A helical minibinder for a DUF3850 domain-containing protein

A long, chemically mixed site asks a binder to cover nonpolar side chains while leaving nearby charges and backbone groups either paired or in water. The DUF3850 domain-containing protein from Gilliamella posed this problem with a surface of strands and helices, on which leucines and isoleucines lay among acidic and basic residues. The starting binder had 63 residues and two helices.

Target sequence: MTTHELKIKSEYFMDVVKDIKKAEIRYNDRNYKVGDILVLHEIDGHGNRTGNQCTVIVSHILDDTEYLREGYVMLSIDNLLTKTGLSAHKSNSETSAQRTLSRLGYTDNGGEEWTPPLGKPPRFDLIDELRKEIAELKSQKHINEIKAQGIEEAVKNADNQTYIGVTGGEFSPQKQYRAEILVFADNLRGKND

Starting binder sequence: SRRLRRQIEAKVDEYRAEAKENVREFFRELGDGEDLERAYRATIRQLDQLFDGLAEEFLADVD

Predicted structure:
């Protein structure tokens, strides 16, 4: 196992970090081997290091002059974060894994493999799970906003009643109830946190 | 939106912590050595950059 320090342009660096870019084409002046580690240093448009770096493992090497210029290889790269995410279901974070499986719709069968919701079990992926949870949080905020708007509309419709009569003195139960209802609407929006 | 922002940030931090623990265990199983320690620390920096970027993405449409 050899560690290689390489430079990568900023536009490609983020694609590797996000696990979108899974291959590197390089002139093979370093005799790359499967299992070697690449530390990719981000550079800006002037060729200067930004200080950011990422680490990947060479999983495959294509050295075929039919498809590549002589001396060049294509290195298949595995993002260590993706591999680490796949290893997460083996970790001593058993409670987190159980919560992850439950949120994905798996059914707990008493400590054996969890039953998937339908079809093949989804691949365990911390980032995909996080994206789903964030989407759920945003959906709940939207639902709560609709509820709050409905409450305010109901109060407005009640205010539009043609009732001339009671403006009590300092205390009015109707005004106090109205105020409490509108506070509840504000709480649904998270205004009072 | 202040509640939603806090909820998003807390959830991102929860997953960040789990991912960091998984990275630690992965490198512990690979063995000891200076090259492995540097790769571990580079991976932790990459992980923080990834979750910082995810937080920015998730919060971009939160007022």
């Amino acid at each position: 196992m050899t560690t290689h320090e390489l430079k990568i342009k900023s536009e490609y660096f983020m694609d590797v970090v996000k696990d979108i870019k899974k291959a590197e084409i390089r002139y093979n002046d370093r005799n790359y081997k499967v299992g070697d580690i690449l530390v990719l240093h981000e550079i800006d448009g002037h060729g200067n290091r930004t200080g950011n770096q990422c680490t990947v493992i060479v999983s495959h090497i294509l050295d075929d002059t039919e498809y590549l210029r002589e001396g060049y290889v294509m290195l298949s790269i595995d993002n260590l974060l993706t591999k680490t995410g796949l290893s997460a279901h083996k970790s001593n974070s058993e409670t987190s894994a159980q919560r992850t499986l439950s949120r994905l719709g798996y059914t707990d069968n008493g400590g054996e493999e969890w039953t998937p919701p339908l079809g093949k079990p989804p691949r365990f992926d911390l980032i995909d799970e996080l994206r789903k949870e964030i989407a759920e949080l945003k959906s709940q905020k939207h639902i709560n906003e609709i509820k709050a708007q409905g409450i305010e509309e109901a109060v407005k419709n009640a205010d539009n009643q043609t009732y001339i009569g009671v403006t009590g003195g300092e205390f009015s139960p109707q005004k106090q109830y109205r105020a409490e209802i509108l506070v509840f609407a504000d709480n649904l929006r998270g205004k009072n946190d | 939106s202040r509640r939603l922002r806090r909820q998003i940030e807390a959830k991102v931090d929860e997953y960040r912590a789990e991912a960091k623990e998984n990275v630690r265990e992965f490198f512990r199983e690979l063995g000891d050595g200076e090259d492995l320690e540097r790769a571990y620390r580079a991976t932790i920096r990459q992980l923080d950059q990834l979750f910082d970027g995810l937080a920015e993405e998730f919060l971009a449409d939160v007022d």

All structures and effects on binding were computed with a model, and none was measured.

In the starting complex, binder Tyr15 and Phe58 lay against the target's helical surface around Leu130, while binder Phe26, Phe27 and Gln46 met the region around target Leu80 and Leu81. A script chose the replacements. Each candidate was made from the best design so far, called the baseline, and compared with it.

(1) In the model, F27I+T43H+F58I appeared to leave the binder worse at binding the target. Binder Phe27 had rested on target Leu80, whereas Ile27 found no lasting partner, and His43 now met that leucine. In the binder's second helix, Ile58 kept the contact with target Ile134 and the backbone hydrogen bond to Lys138, but lost Leu130 and Arg131. Isoleucine may have lacked the reach of the aromatic rings, although the binder also shifted and no replacement was tested alone. The starting design remained the baseline.

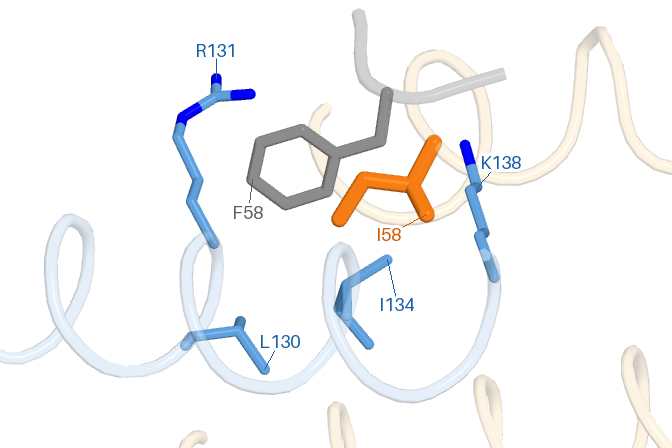
F58I is shown with target Leu130, Arg131, Ile134 and Lys138, with the old side chain gray, the new one orange and the target's residues blue. The close-ups each come from a single predicted structure, whose polar contacts are dashed; the description keeps to bonds found in a majority of the models.

(2) For L4Q+V12M+Q46I, the predicted effect on binding was strongly unfavorable. Binder Leu4 had touched target Leu137 and Lys141, and binder Val12 had touched Leu130. Gln46, in the second helix, had lain against target Cys54 and Leu81 while hydrogen bonding to the Thr55 backbone. An isoleucine side chain cannot make that bond, which offered one possible explanation. The candidate could not be placed reliably, so its contacts were unknown, and it was discarded.

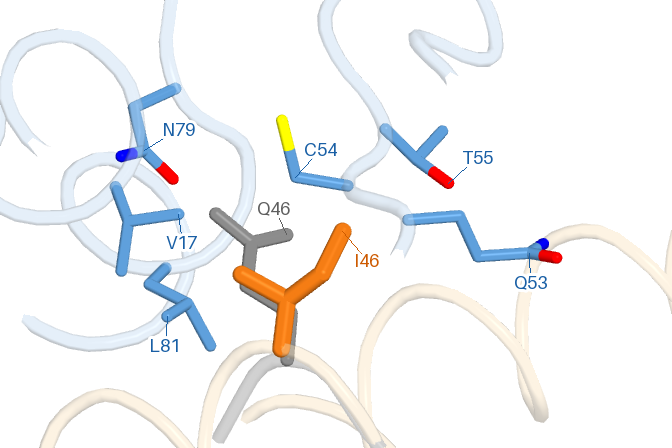
Q46I is laid onto the earlier design's pose, near target Gln53, Cys54, Thr55 and Leu81.

(3) The complex between the target and the R2E+Y15H+D61S variant was predicted to be far less tightly bound than the baseline complex. In the first helix, Tyr15 had spanned target Leu126, Glu129, Leu130 and Glu133, with a hydrogen bond to the last. Asp61, in the binder's terminal loop, had paired with target Lys138, while Arg2 only grazed target Asp193. A smaller ring and the loss of an ion pair could both have mattered, but no dependable arrangement emerged. The baseline stood.

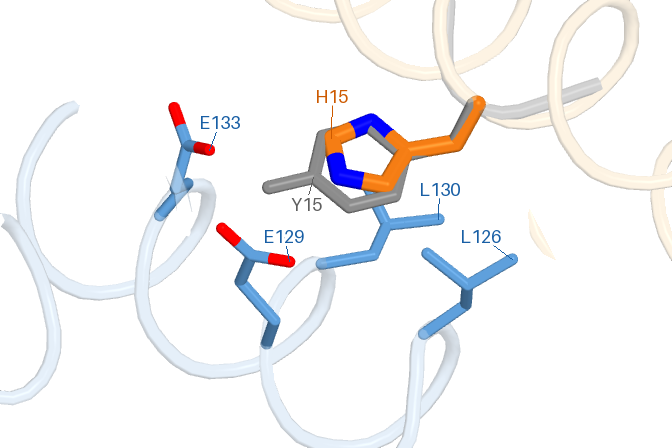
Y15H is superimposed on the earlier design's pose, beside target Leu126, Glu129, Leu130 and Glu133.

(4) The E18M variant showed essentially unchanged predicted binding. Glu18, in the first helix, had leaned on target Leu126, and methionine met Thr100 instead. The binder shifted, and its Gln46 lost contact with target Cys54. The nonpolar side chain seemed to have exchanged contacts without net benefit, and it was not kept.

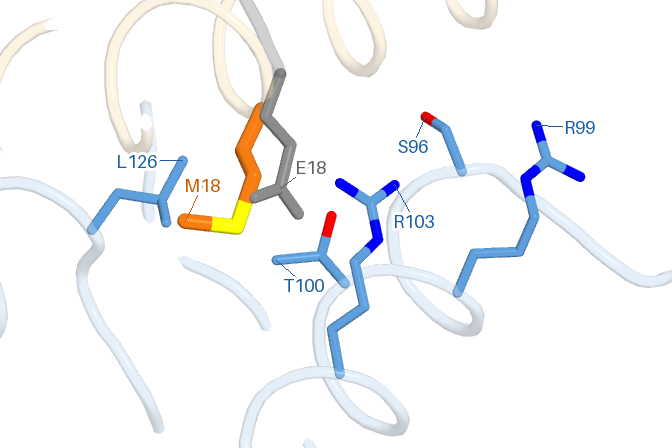
E18M is shown with target Ser96, Arg99, Thr100, Arg103 and Leu126.

(5) As modelled, F51Y left the binder no better or worse at binding the target. Either ring at this second-helix position lay against target Leu130. The added hydroxyl found no hydrogen-bonding partner on the target, suggesting that the ring supplied what the contact needed. Phe51 was retained.

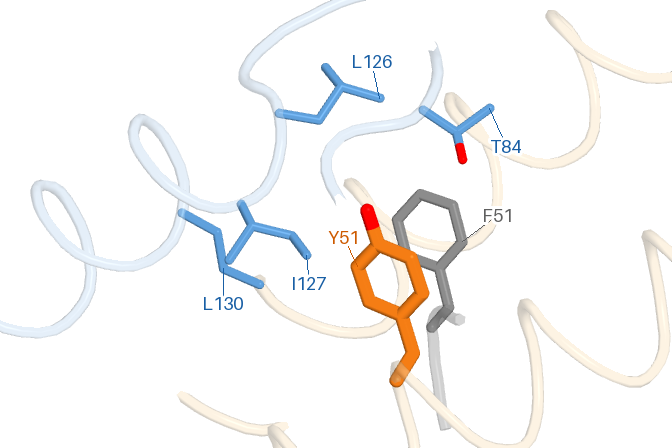
F51Y is shown among target Thr84, Leu126, Ile127 and Leu130.

(6) For Y15D, the computed effect on binding was unfavorable. This single replacement removed the ring that had covered target Leu126 and Leu130, along with the hydroxyl able to bond to Glu133. It also put a short, negative side chain at a position that had faced target Glu129 and Glu133. Lost packing and charge repulsion were both plausible causes, though the candidate's placement was too uncertain to confirm either. Tyr15 stayed.

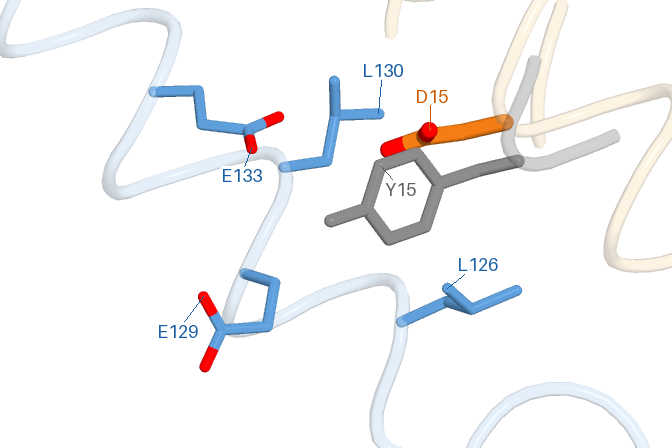
Y15D is shown with target Leu126, Glu129, Leu130 and Glu133.

(7) The N22T variant was expected to bind the target about as tightly as the baseline did. Asn22, in the first helix, had touched target Thr84, but threonine made no persistent contact, and binder Phe27 lost target Leu80. Elsewhere, binder Arg38 and Gln49 gained hydrogen bonds to the target backbone at Thr3 and Gly51, respectively, and Arg45 met target Gln53. Gains and losses may have cancelled, and the replacement was not adopted.

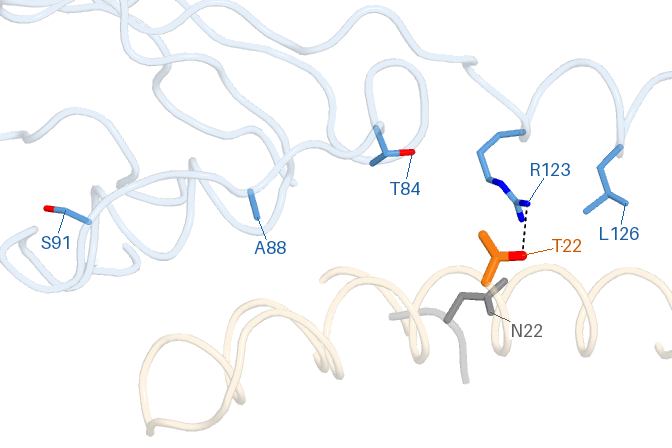
N22T is shown near target Thr84, Ala88, Ser91, Arg123 and Leu126.

(8) The Y15G+E25D+F58R variant showed greatly reduced binding in the prediction. Binder Glu25 had lacked a regular partner, but Tyr15 and Phe58 had both covered target Leu130. Glycine offers no side chain and tends to destabilize helices, while arginine at position 58 would bring positive charge toward target Arg131. Losing both rings was a likely cause, although there was no trustworthy complex to inspect. The baseline was unchanged.

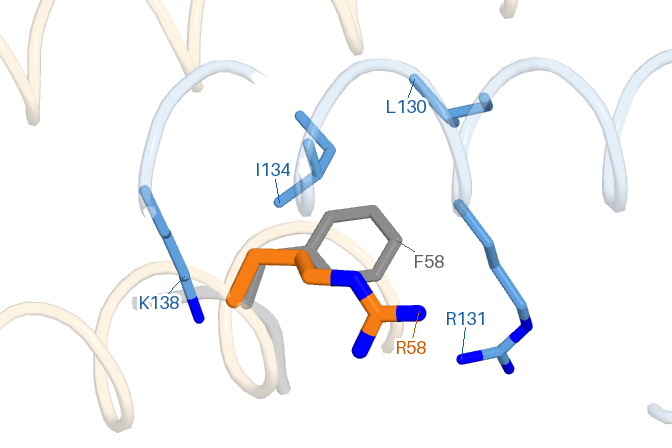
F58R is laid onto the earlier design's pose, with target Leu130, Arg131, Ile134 and Lys138.

(9) In the model, N22Y+D35Y+E57W appeared to make the binder poorer at binding the target. In a shifted complex, binder Tyr22 met target Pro122 and Arg123 in place of Thr84. Binder Asp35 had only brushed target Thr3, whereas Tyr35 reached Glu94, Gln98 and Trp114, hydrogen bonding to the last. However, Trp57 gave up the salt bridge to target Arg131, and binder Phe26, Leu36 and Gln46 lost target Leu80, Met1 and Cys54, respectively. The new aromatic contacts apparently did not repay these losses, and the candidate was set aside.

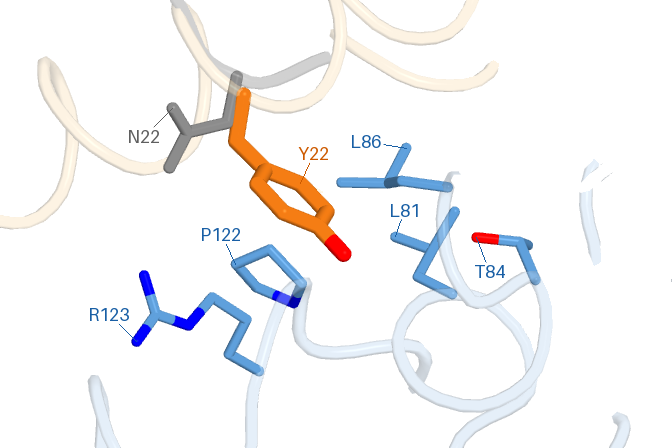
N22Y is shown with the old binder laid onto the new pose, near target Thr84, Pro122 and Arg123.

(10) The predicted effect of L4R+R6G+A42T on binding was highly unfavorable. Near the start of the first helix, Leu4 had lain against target Leu137 and Lys141, and Arg6 had paired with target Asp193. In the second helix, Ala42 had touched target Gln53. Added charge beside a lysine, a missing salt bridge and crowding by threonine were all possible causes, which could not be separated without isolating the replacements. The model gave no reliable placement, and none was kept.

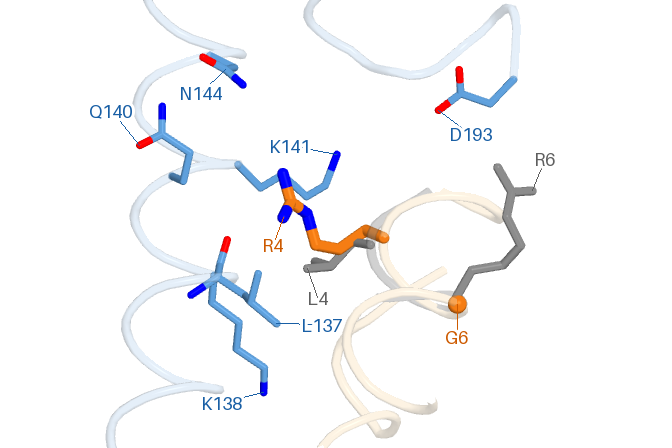
L4R and R6G are superimposed on the earlier design's pose, near target Leu137, Lys141 and Asp193.

(11) The complex with the E18R+E25D+G53S variant was computed to be about as tightly bound as the baseline complex. Binder Arg18 touched target Leu126 as glutamate had, suggesting that this contact did not depend on the sign of the charge. Binder positions 25 and 53 remained without lasting partners. As the binder shifted, its Phe26 moved to target Phe13, Met14 and Asn52, both Phe26 and Phe27 left target Leu80, and Leu36 left target Met1. The starting design was again retained.

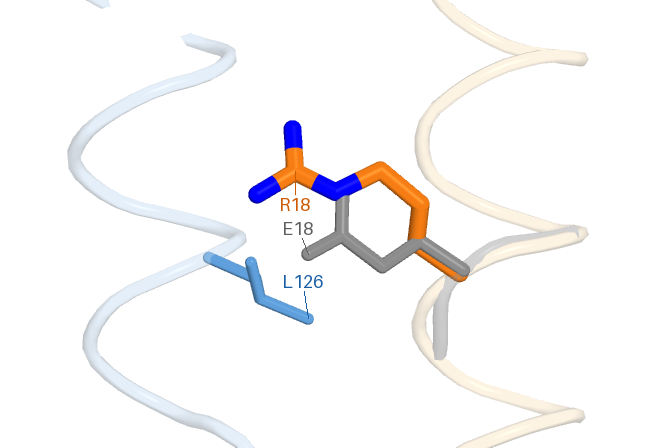
E18R is shown beside target Leu126, with the old binder laid onto the new pose.

(12) The E9R+A19G+R38L variant showed improved predicted binding. Arg38, in the second helix, had held no stable contact, but leucine settled against Thr3 and Glu5 on a target strand. Binder position 9 stayed disengaged, and position 19 still only skimmed the target. Binder Phe26, Ala42 and Arg45 also gained contacts with target Thr84, Val39 and Gln53, respectively. Leucine's fit against the carbon atoms of polar side chains was a reasonable explanation, though it was not isolated. All three replacements entered the baseline.

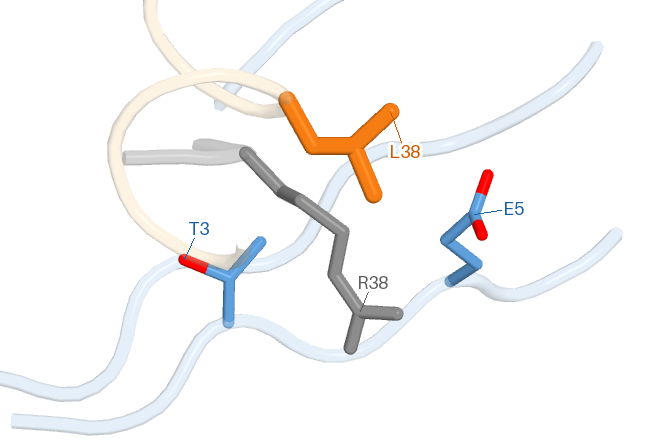
R38L is shown with target Thr3 and Glu5.

(13) As modelled, E29L+D35L+E57R left the binder much worse at binding the target. In the new baseline, binder Glu29 had touched target Thr95 and Ser96, Asp35 had rested on target Thr3 with a backbone hydrogen bond, and Glu57 had paired with target Arg131. The charge reversal at position 57 could have turned attraction into repulsion, but the leucines may also have contributed. The candidate's position on the target was uncertain, and it was dropped.

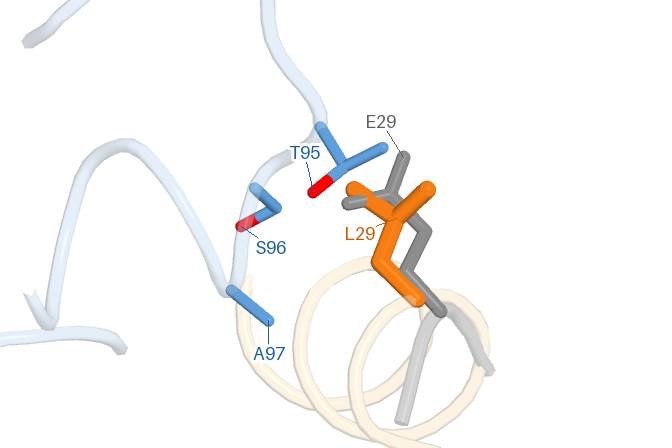
E29L is laid onto the earlier design's pose, beside target Thr95, Ser96 and Ala97.

(14) For E18I+F27I+D32S, the computed effect on binding was favorable. Binder Ile18 kept target Leu126 and added Thr100, whereas methionine had traded one for the other. Ile27 lost target Ile37 and only grazed Leu80, and loop position 32 remained free. Binder Arg6 regained its salt bridge to target Asp193, Asn22 bonded to the target's Thr84 backbone, and Phe26 reached target Lys83. Binder Leu38 lost target Glu5, and Gln49 its bond to target Asn52. The broader contact of Ile18 may have helped, but credit could not be assigned, and F27I had also appeared in the first candidate. All three were carried forward.

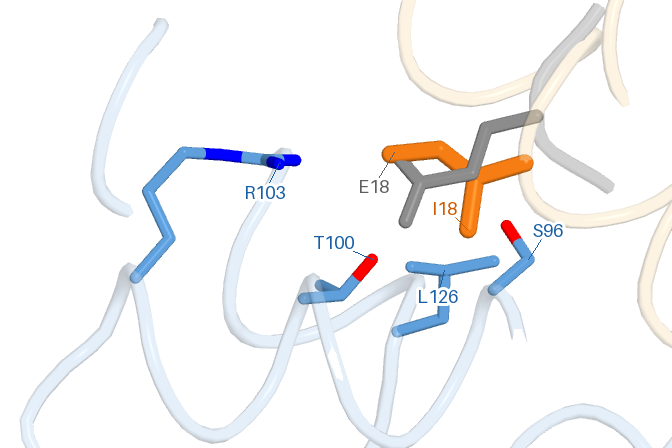
E18I is shown with target Ser96, Thr100, Arg103 and Leu126.

(15) The D63N variant was predicted to bind about as tightly as the baseline. Neither aspartate nor asparagine at the binder's last position engaged the target consistently, so removing the side-chain charge probably had little to disturb. Asp63 was kept.

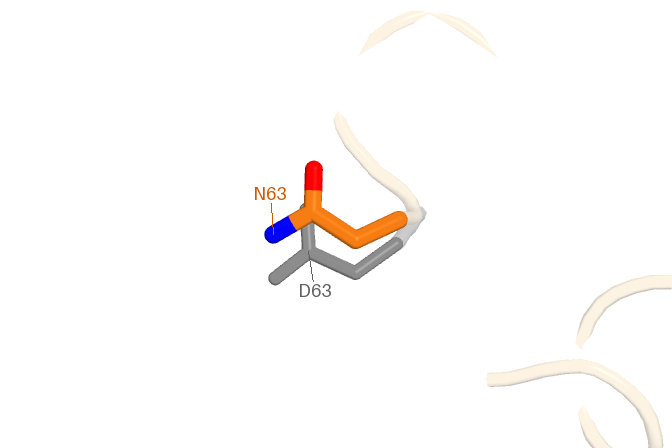
D63N is shown with no target residue close enough to be drawn.

(16) The L36A variant showed improved binding in the model. Leu36, early in the second helix, had rested on target Met1, which alanine scarcely reached. Meanwhile binder Phe26, Ile27 and Leu38 gained packing against target Ile57, Leu80 and Glu5, respectively, while Thr43 lost target Leu81 and Gln49 lost a bond to the target's Gly51 backbone. The local contact did not explain the gain, though a smaller side chain may have let neighboring surfaces settle together. The replacement was adopted.

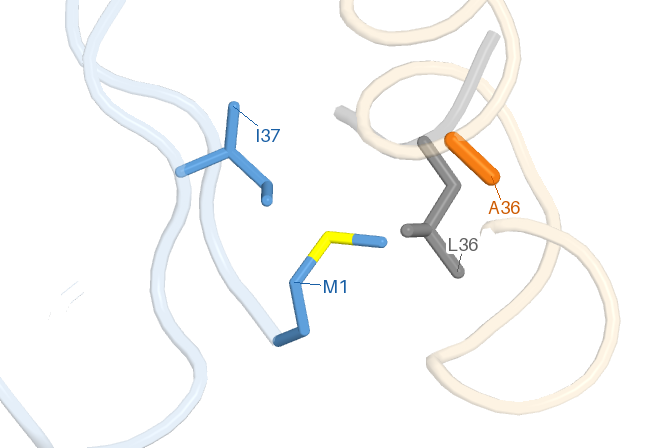
L36A is shown with target Met1 and Ile37.

The best design overall carried E9R+E18I+A19G+F27I+D32S+L36A+R38L. It was predicted to bind far better than the starting design, and its interface was modelled with confidence.

Final binder sequence: SRRLRRQIRAKVDEYRAIGKENVREFIRELGSGEDAELAYRATIRQLDQLFDGLAEEFLADVD

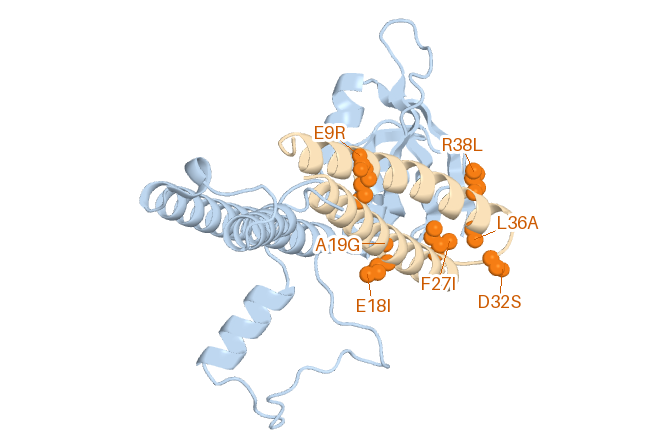
The whole final complex is shown with the target pale blue, the binder pale orange and the side chains that differ from the start as orange spheres.

The predictions favored a binder that covered the target's Leu126, Ile127, Leu130, Ile134 and Leu137 with aromatic and aliphatic side chains. Binder Tyr15 had the most direct support, and Leu4, Ile8, Val12, Leu54, Phe58 and either phenylalanine or tyrosine at position 51 extended that surface. Complementary charges bordered it, with binder Arg3, Lys11, Glu57 and Asp61 pairing with target Asp193, Glu133, Arg131 and Lys138, respectively. Toward the strands, binder Phe26 covered target Ile57 and Leu80, while the polar Asp35, Thr43, Arg45 and Gln46 supplied hydrogen bonds.

The model also favored a small side chain at binder position 36 and, within combined replacements, isoleucine at 18 and leucine at 38. It disfavored aspartate at 15, as well as combinations that removed Tyr15 or Phe58, made position 4 polar or charged, or took away the polar pairing of Gln46 or Glu57. Predicted binding improved where those interactions were preserved and the packing around them was adjusted.